# A nanobody against a gammaproteobacterial DUF2489 protein

Target, a DUF2489 domain-containing protein from Gammaproteobacteria: MDVKDQEKIIDTCQSLVNDDINFIEGCRQLVSLRNQLNLENDSDFLPFVGVASETDGYPEPSIRENFSSDYLKRIDEEVSDYIALVRPSIVDACSALISKYKVL

Starting nanobody: DVQLVESGGGLVQAGGSLRLSCAASGFLFQYYVMYWGRQAPGKGREWVSGISPGSDVTAYASSVKGRFTISRDNAKNTLYLQMNNLKPEDTALYYCAKYSLSAKYGQYWGQGTQVTVSS

A model of the two together, with the target as the first chain:
């Protein structure tokens, strides 16, 4: 894994902590990086895998127009409640990854 | 694969207490949000409580807040619901669920345990 890949992990984690990225999309990006970089054995990513798995089917921003407003209102409320439960765990997981790759 | 087995239900007088358990297997329990739900006779399913993977965040339906306490033991793959000051309105089939948006209550829940509160 090169420095550019480490920076992508740190930047995504920092964006999640700062609430500068869509929460679900940020978790999905970290899972994608984990898979691309063959980091399946790194348990520091497992909290994000949990979120991605639990929110499978939540529309990414680019396809939301394909869904009815009533459906989107219902699932947005449900996902918002779920995020409130999981956000502290995700912030902690982000801090662990930032510490892992920022120690130079 | 995913199995959830509830226990601890029964018949109890109003004002009494029960402790429900949910034994989980077939997934990495410690990384997932877990829920308790219930279904009263003739009604739809109702979300009761949820708990974060690390137990640091809990949430409750307004109807049970202050009376029910959710907890988990990740070393034992077990979810709990302590129910105090039970009311006849709490009579329902109680089940635990592994949260999933795409199949909210339909994909991963147990058979349930019956709680009956007599007045």
């Amino acid at each position: 894994m090169d420095v550019k890949d480490q920076e992508k992990i740190i930047d995504t984690c920092q964006s999640l902590v700062n609430d500068d990225i869509n929460f679900i999309e940020g978790c999905r990006q970290l899972v994608s990086l984990r898979n691309q970089l063959n980091l399946e054995n790194d348990s520091d990513f497992l909290p994000f895998v949990g979120v991605a798995s639990e929110t499978d089917g939540y529309p990414e921003p680019s396809i939301r127009e394909n869904f009815s407003s009533d459906y989107l209102k219902r699932i947005d409320e449900e996902v918002s409640d779920y995020i409130a439960l999981v956000r502290p765990s995700i912030v902690d997981a982000c801090s662990a990854l930032i510490s892992k790759y920022k120690v130079l | 694969d995913v199995q959830l087995v509830e226990s601890g239900g029964g018949l109890v007088q109003a004002g009494g207490s029960l402790r429900l358990s949910c034994a989980a297997s077939g997934f990495l329990f410690q990384y997932y949000v877990m829920y308790w739900g219930r279904q009263a006779p003739g009604k739809g399913r109702e979300w009761v409580s949820g708990i974060s993977p690390g137990s640091d965040v809990t949430a409750y339906a307004s109807s049970v807040k202050g009376r029910f306490t959710i907890s988990r033991d990740n070393a034992k793959n077990t979810l709990y619901l302590q129910m105090n000051n039970l009311k006849p309105e709490d009579t329902a089939l109680y089940y635990c669920a592994k949260y999933s948006l795409s199949a909210k209550y339909g994909q991963y829940w147990g058979q349930g345990t019956q709680v009956t509160v007599s007045s």

The site was mostly helical. On the target, acidic E54 and E78 lay among aromatic and aliphatic residues, including Y58, I75, Y82 and L85. The binder's CDR1 reached L46, E54 and Y82, its CDR2 lay against L85 and P88, and its CDR3 spanned E54 and E78. Numbering is sequential along each chain and follows no antibody scheme. All structures and binding effects described here, however reasonable they seem, were computed rather than measured.

## CDR3 and the surface around target E54

The first mutant changed Y to F at position 32 in CDR1 and L to D at position 101 in CDR3, and it ranked lower. Y32 had rested on target G50 and E54, while L101 had met Y58 and I75 and formed a backbone-to-backbone hydrogen bond with E54. The mutant could not be placed reliably. A carboxylate probably suited the nonpolar patch poorly, but the two changes were not separated.

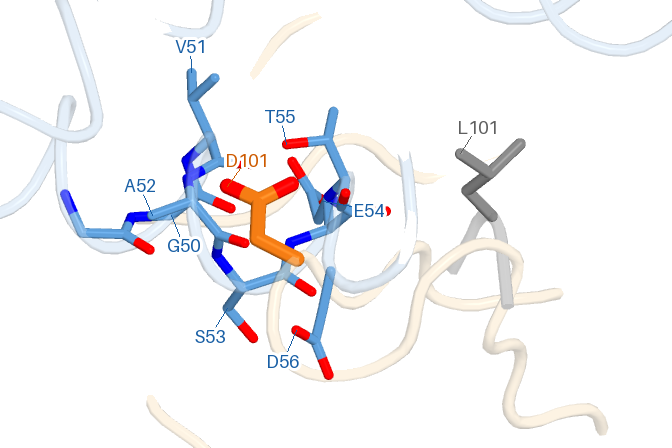
L to D at position 101, laid onto the earlier pose near target E54 and T55, with the old side chain gray, the new one orange and target residues blue. The close-ups each come from a single predicted structure, whose polar contacts are dashed; only those that persist from model to model count as bonds in the text.

Changing S to Q at position 100 together with L to I at position 101 raised computed binding, and this mutant became the running best. S100 had only grazed target E54, whereas Q100 lay against it and hydrogen-bonded to the backbone of S53. I101 kept the leucine's contacts and added target T55 and V79. Either the glutamine's reach or the isoleucine's branching could have helped.

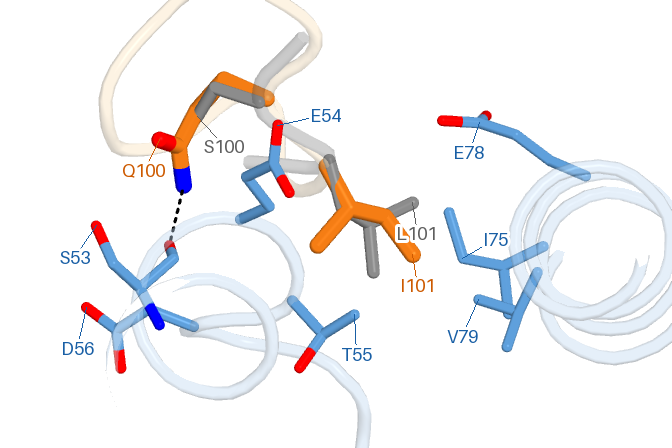
S to Q at position 100 and L to I at position 101, with target S53, E54, T55, I75 and V79.

G to F at position 106, later in CDR3, was predicted to be deleterious. The glycine had made no lasting contact with the target, and the mutant had no dependable pose, so the contacts offered no explanation.

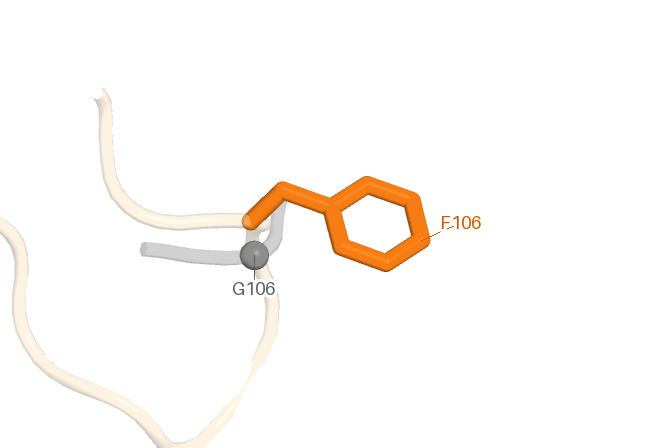
G to F at position 106, with no target residue close enough to draw.

## CDR2 beside target L85, and CDR3 beside I75

With S changed to G at position 52 in CDR2, the mutant ranked far higher and became the running best. Both residues merely brushed target L85, but the backbone of binder G54 gained a hydrogen bond to target S89. Removing the side chain may have given the loop room or flexibility to settle against the helix.

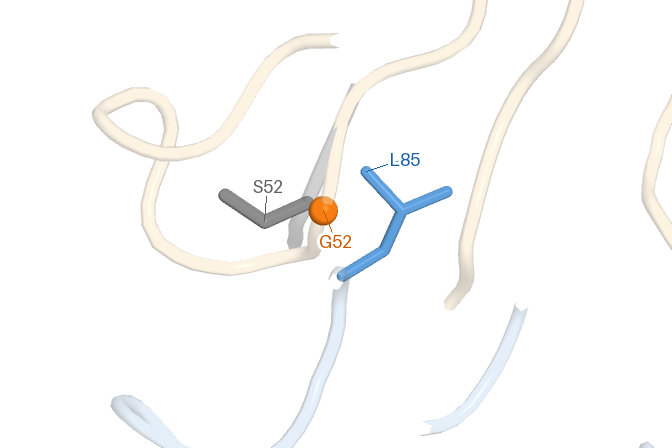
S to G at position 52, beside target L85.

I to H at position 101 ranked worse. The histidine kept the backbone bond to target E54 and added a hydrogen bond to E78, but no longer packed against E54 or T55. The new polar contact apparently did not repay the loss of a close aliphatic fit.

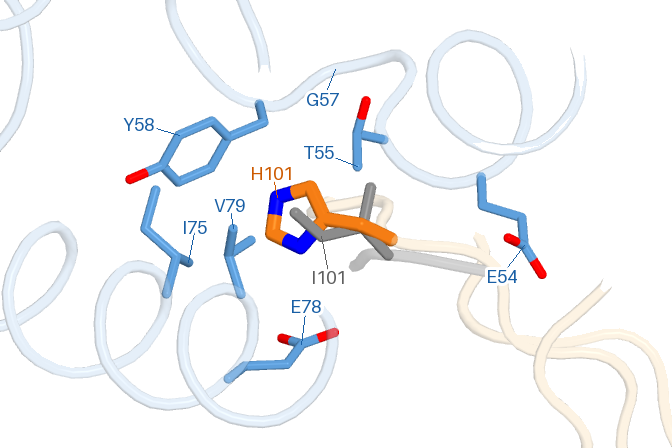
I to H at position 101, among target E54, T55, Y58, I75, E78 and V79.

Computed binding fell sharply when G was changed to D at position 52. The glycine had sat at the edge of target L85, and the aspartate mutant found no convincing placement. A charged side chain was probably hard to accommodate so near the helix.

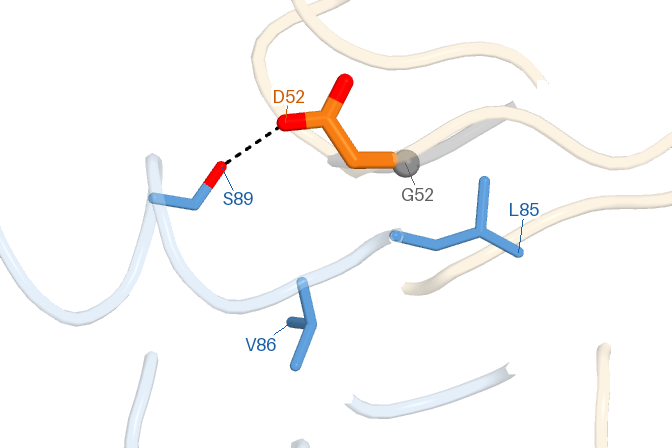
G to D at position 52, near target L85, V86 and S89.

V to T at position 57, also in CDR2, was predicted to be beneficial and was carried forward. Valine had contacted target L85 and P88; threonine, similar in shape but more polar, kept only L85 in this mutant. In CDR3, binder A103 gained a contact with target I75. The local contacts did not explain the improvement.

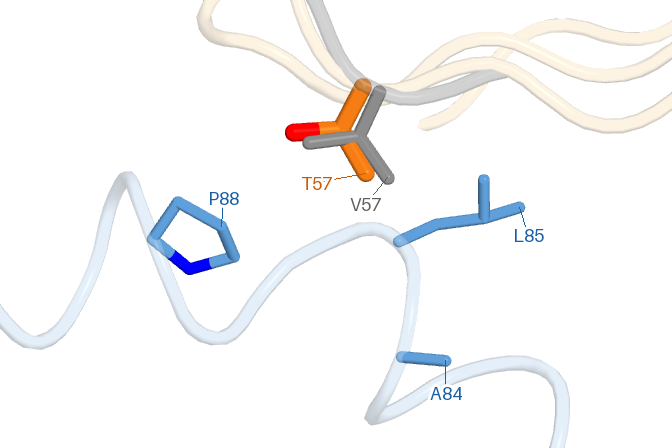
V to T at position 57, with target A84, L85 and P88.

## Around target E54, E78 and Y82

A mutant combining G to Y at position 52 with Y to N at position 99 ranked far lower. In CDR3, Y99 had lain against target E54, E78 and Y82 and hydrogen-bonded to E78. No trustworthy pose emerged afterward. Crowding beside target L85, loss of the CDR3 ring, or both could have been responsible.

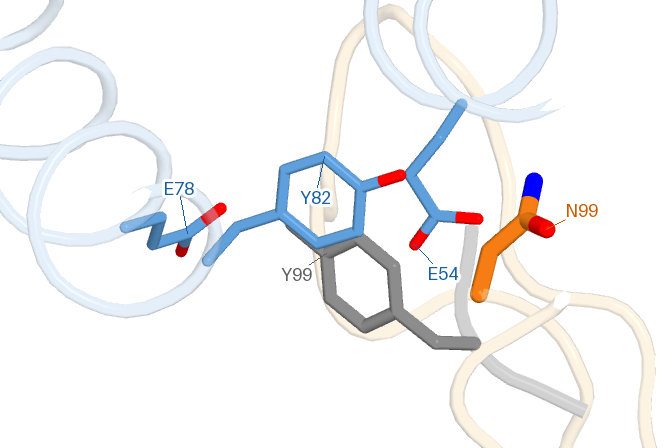
Y to N at position 99, with target E54, E78 and Y82.

Changing Y to A at position 32 made the nanobody more likely to bind, by the model, and gave a new running best. The tyrosine had covered target G50 and E54, while alanine scarcely reached E54. However, binder K98 now formed a salt bridge with E54, and binder V33 met target V86. The large ring may have stood in the way of these interactions.

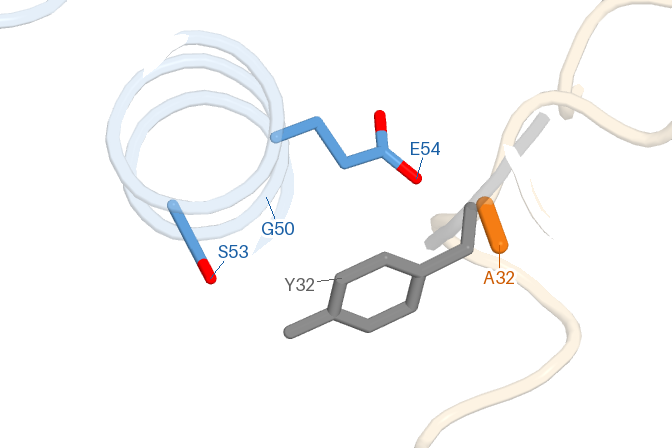
Y to A at position 32, beside target G50, S53 and E54.

Y to F at position 99 lowered computed binding. The ring still met target E54 and Y82, but both the hydrogen bond and the packing with E78 disappeared. Since phenylalanine lacks only the hydroxyl, that group probably held the side chain to the glutamate.

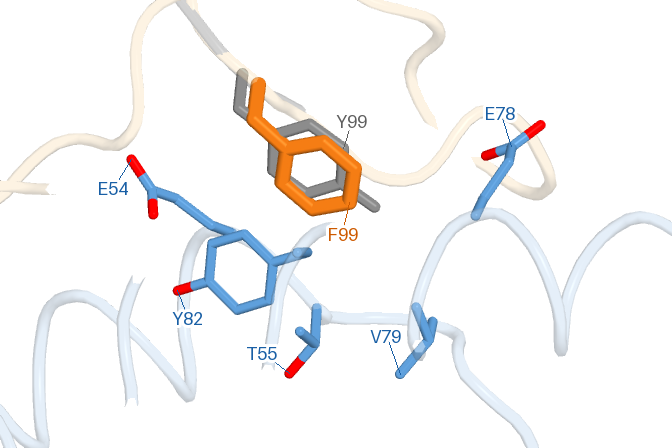
Y to F at position 99, among target E54, E78 and Y82.

## The L85 helix face and the patch at target Y58

G to W at binder position 50, in CDR2, ranked far worse. Tryptophan turned a glancing contact with target L85 into full packing, but binder V33 lost target V86. The bulky indole may have shifted neighbouring parts of the interface.

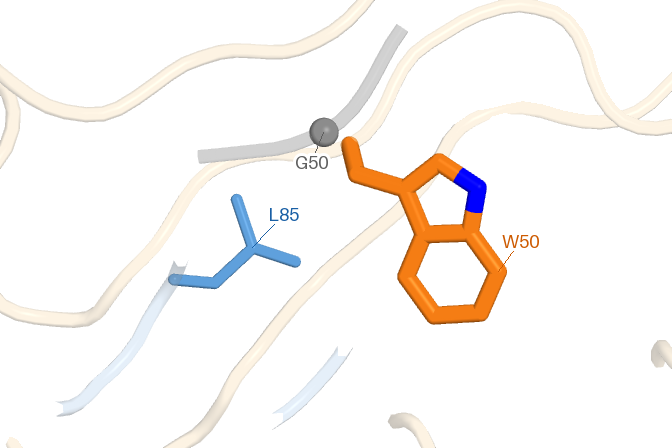
G to W at binder position 50, beside target L85.

A to W at position 59, in the same loop, ranked lower. Like alanine, tryptophan only skimmed target L85, although binder Y35 gained packing there. These contacts did not account for the decline.

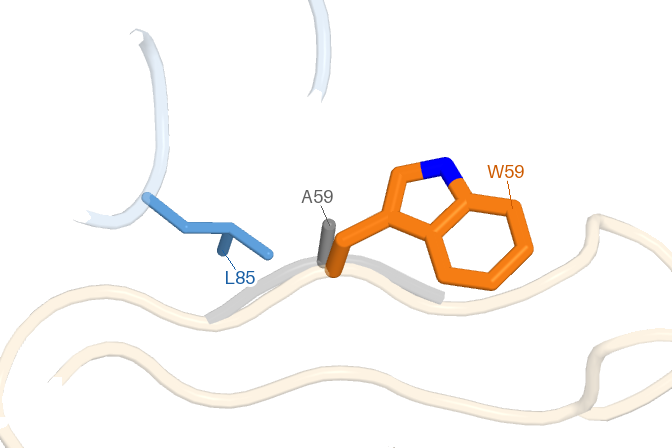
A to W at position 59, near target L85.

I to E at position 101 was predicted to be strongly deleterious. Isoleucine had fitted among target E54, T55, Y58, I75 and V79, whereas the glutamate mutant could not be positioned with confidence. Burying a negative charge near target E54 and E78 was probably costly, consistent with the earlier mutant that carried aspartate here.

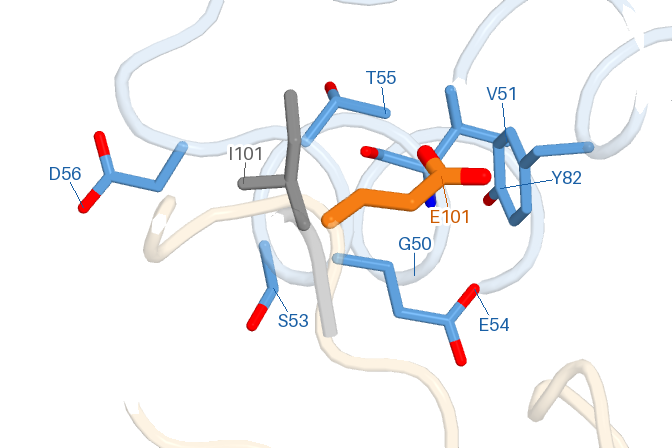
I to E at position 101, laid onto the earlier pose near target E54, T55, D56 and Y82.

Changing G back to S at position 52 sent computed binding steeply down. Serine made only marginal contact with target L85 and S89. Meanwhile binder V33 lost L85, and binder P53 and G54 lost their packing and hydrogen bond, respectively, with S89. Even a small side chain here seemed to unseat the loop.

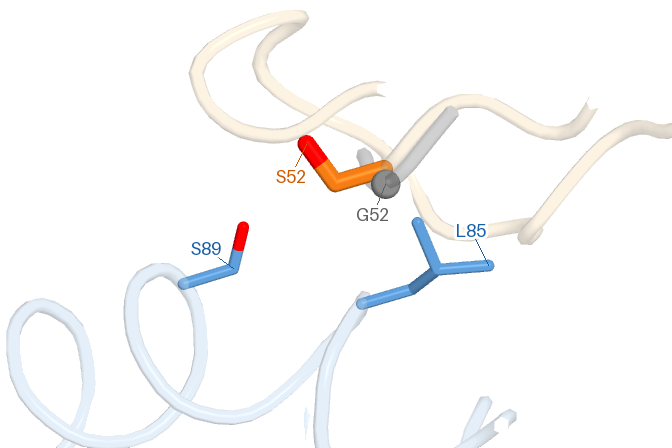
G to S at position 52, with target L85 and S89.

## CDR3 at target E78, and the CDR1 flank

The mutant with S changed to I at position 102 ranked worse. Its backbone still hydrogen-bonded to target E78, and the isoleucine added packing on that residue. A hydrophobic group beside a carboxylate may have been a poor match, though no lost contact explained the result.

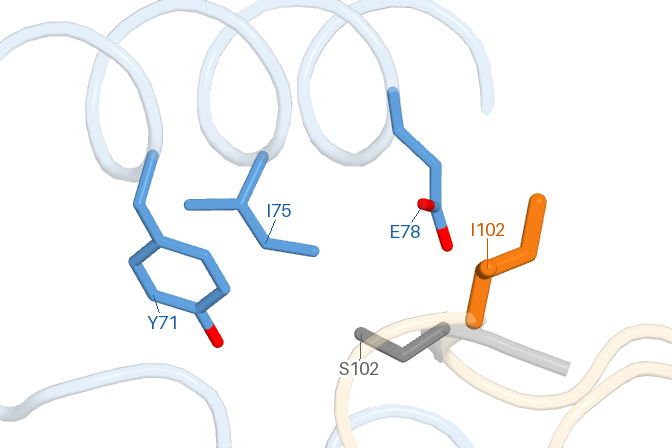
S to I at position 102, near target Y71, I75 and E78.

S to G at position 102 was predicted to be about neutral, and the running best kept serine. The backbone bond to target E78 survived, suggesting that the main chain did the useful work here.

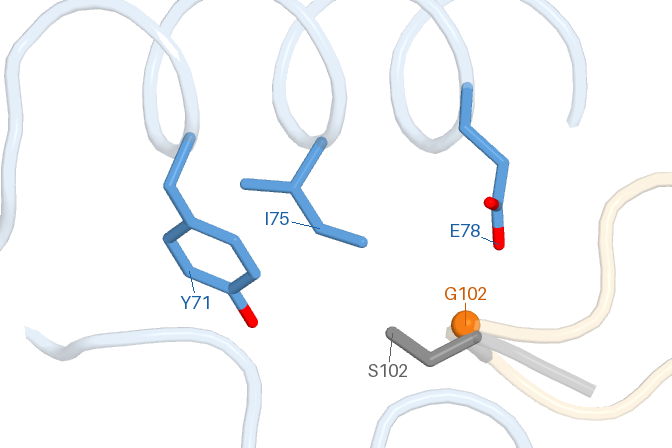
S to G at position 102, near target Y71, I75 and E78.

Two CDR1 changes, L to F at position 28 and V to A at position 33, together made binding less likely, by the model. L28 had rested on target L46, while F28 found no steady partner. A33 kept the backbone bond to target E54 and the contact with Y82, but fell short of L85 and V86. Either loss of nonpolar packing could have mattered.

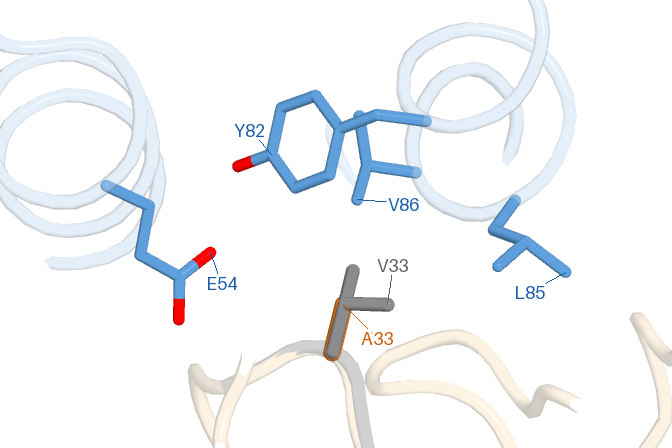
V to A at position 33, with target E54, Y82, L85 and V86.

Y to K at position 99 ranked far lower. Lysine formed a salt bridge with target E78 but gave up the ring's packing. Binder Q100 lost its bond to the E54 backbone, I101 lost target Y58, and S102 lost its bond to E78. New contacts, from binder Y35 to L85 and from I101 to E78, evidently did not compensate. The tyrosine seemed to organize the surrounding loop.

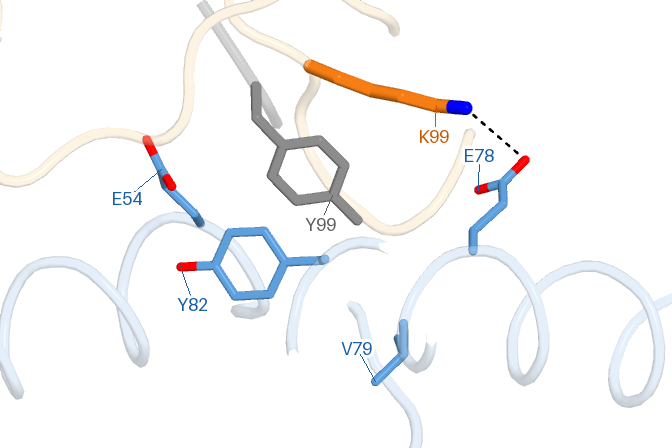
Y to K at position 99, among target E54, E78, V79 and Y82.

## The interface as a whole

The best design overall ranked far higher than the start. It carried Y to A at position 32, S to G at position 52, V to T at position 57, S to Q at position 100 and L to I at position 101.

Final nanobody: DVQLVESGGGLVQAGGSLRLSCAASGFLFQYAVMYWGRQAPGKGREWVSGIGPGSDTTAYASSVKGRFTISRDNAKNTLYLQMNNLKPEDTALYYCAKYQISAKYGQYWGQGTQVTVSS

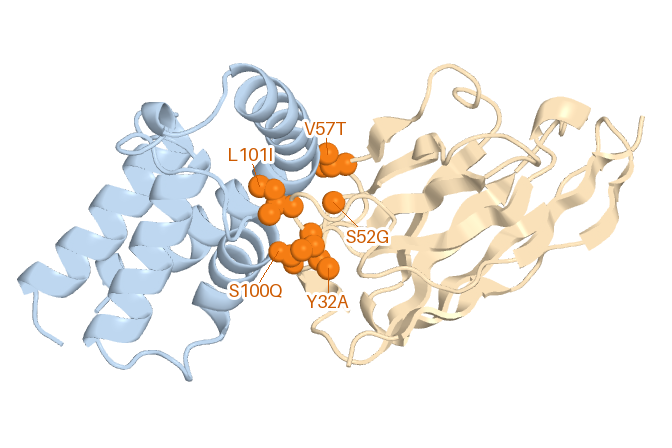
The final complex, with the target pale blue, the binder pale orange and side chains that differ from the start as orange spheres.

The predictions favored a binder that surrounded target E54, with backbone hydrogen bonds from V33 and I101, a salt bridge from K98 and polar contacts from Q100. They preferred tyrosine at position 99, offering a ring to target Y82 and a hydroxyl to E78, and a branched aliphatic residue at position 101 against target Y58, I75 and V79. In CDR1, the favored combination was a small residue at position 32 with nonpolar L28 and V33. In CDR2, it was glycine at position 52, with the loop reaching target S89, and threonine at position 57.

The predictions disfavored acidic residues or histidine at binder position 101, every side chain tried at position 52, and bulky hydrophobic residues at positions 50, 59, 102 and 106. They also weighed against trading the packing at position 99 or 101 for a new salt bridge or hydrogen bond to target E78.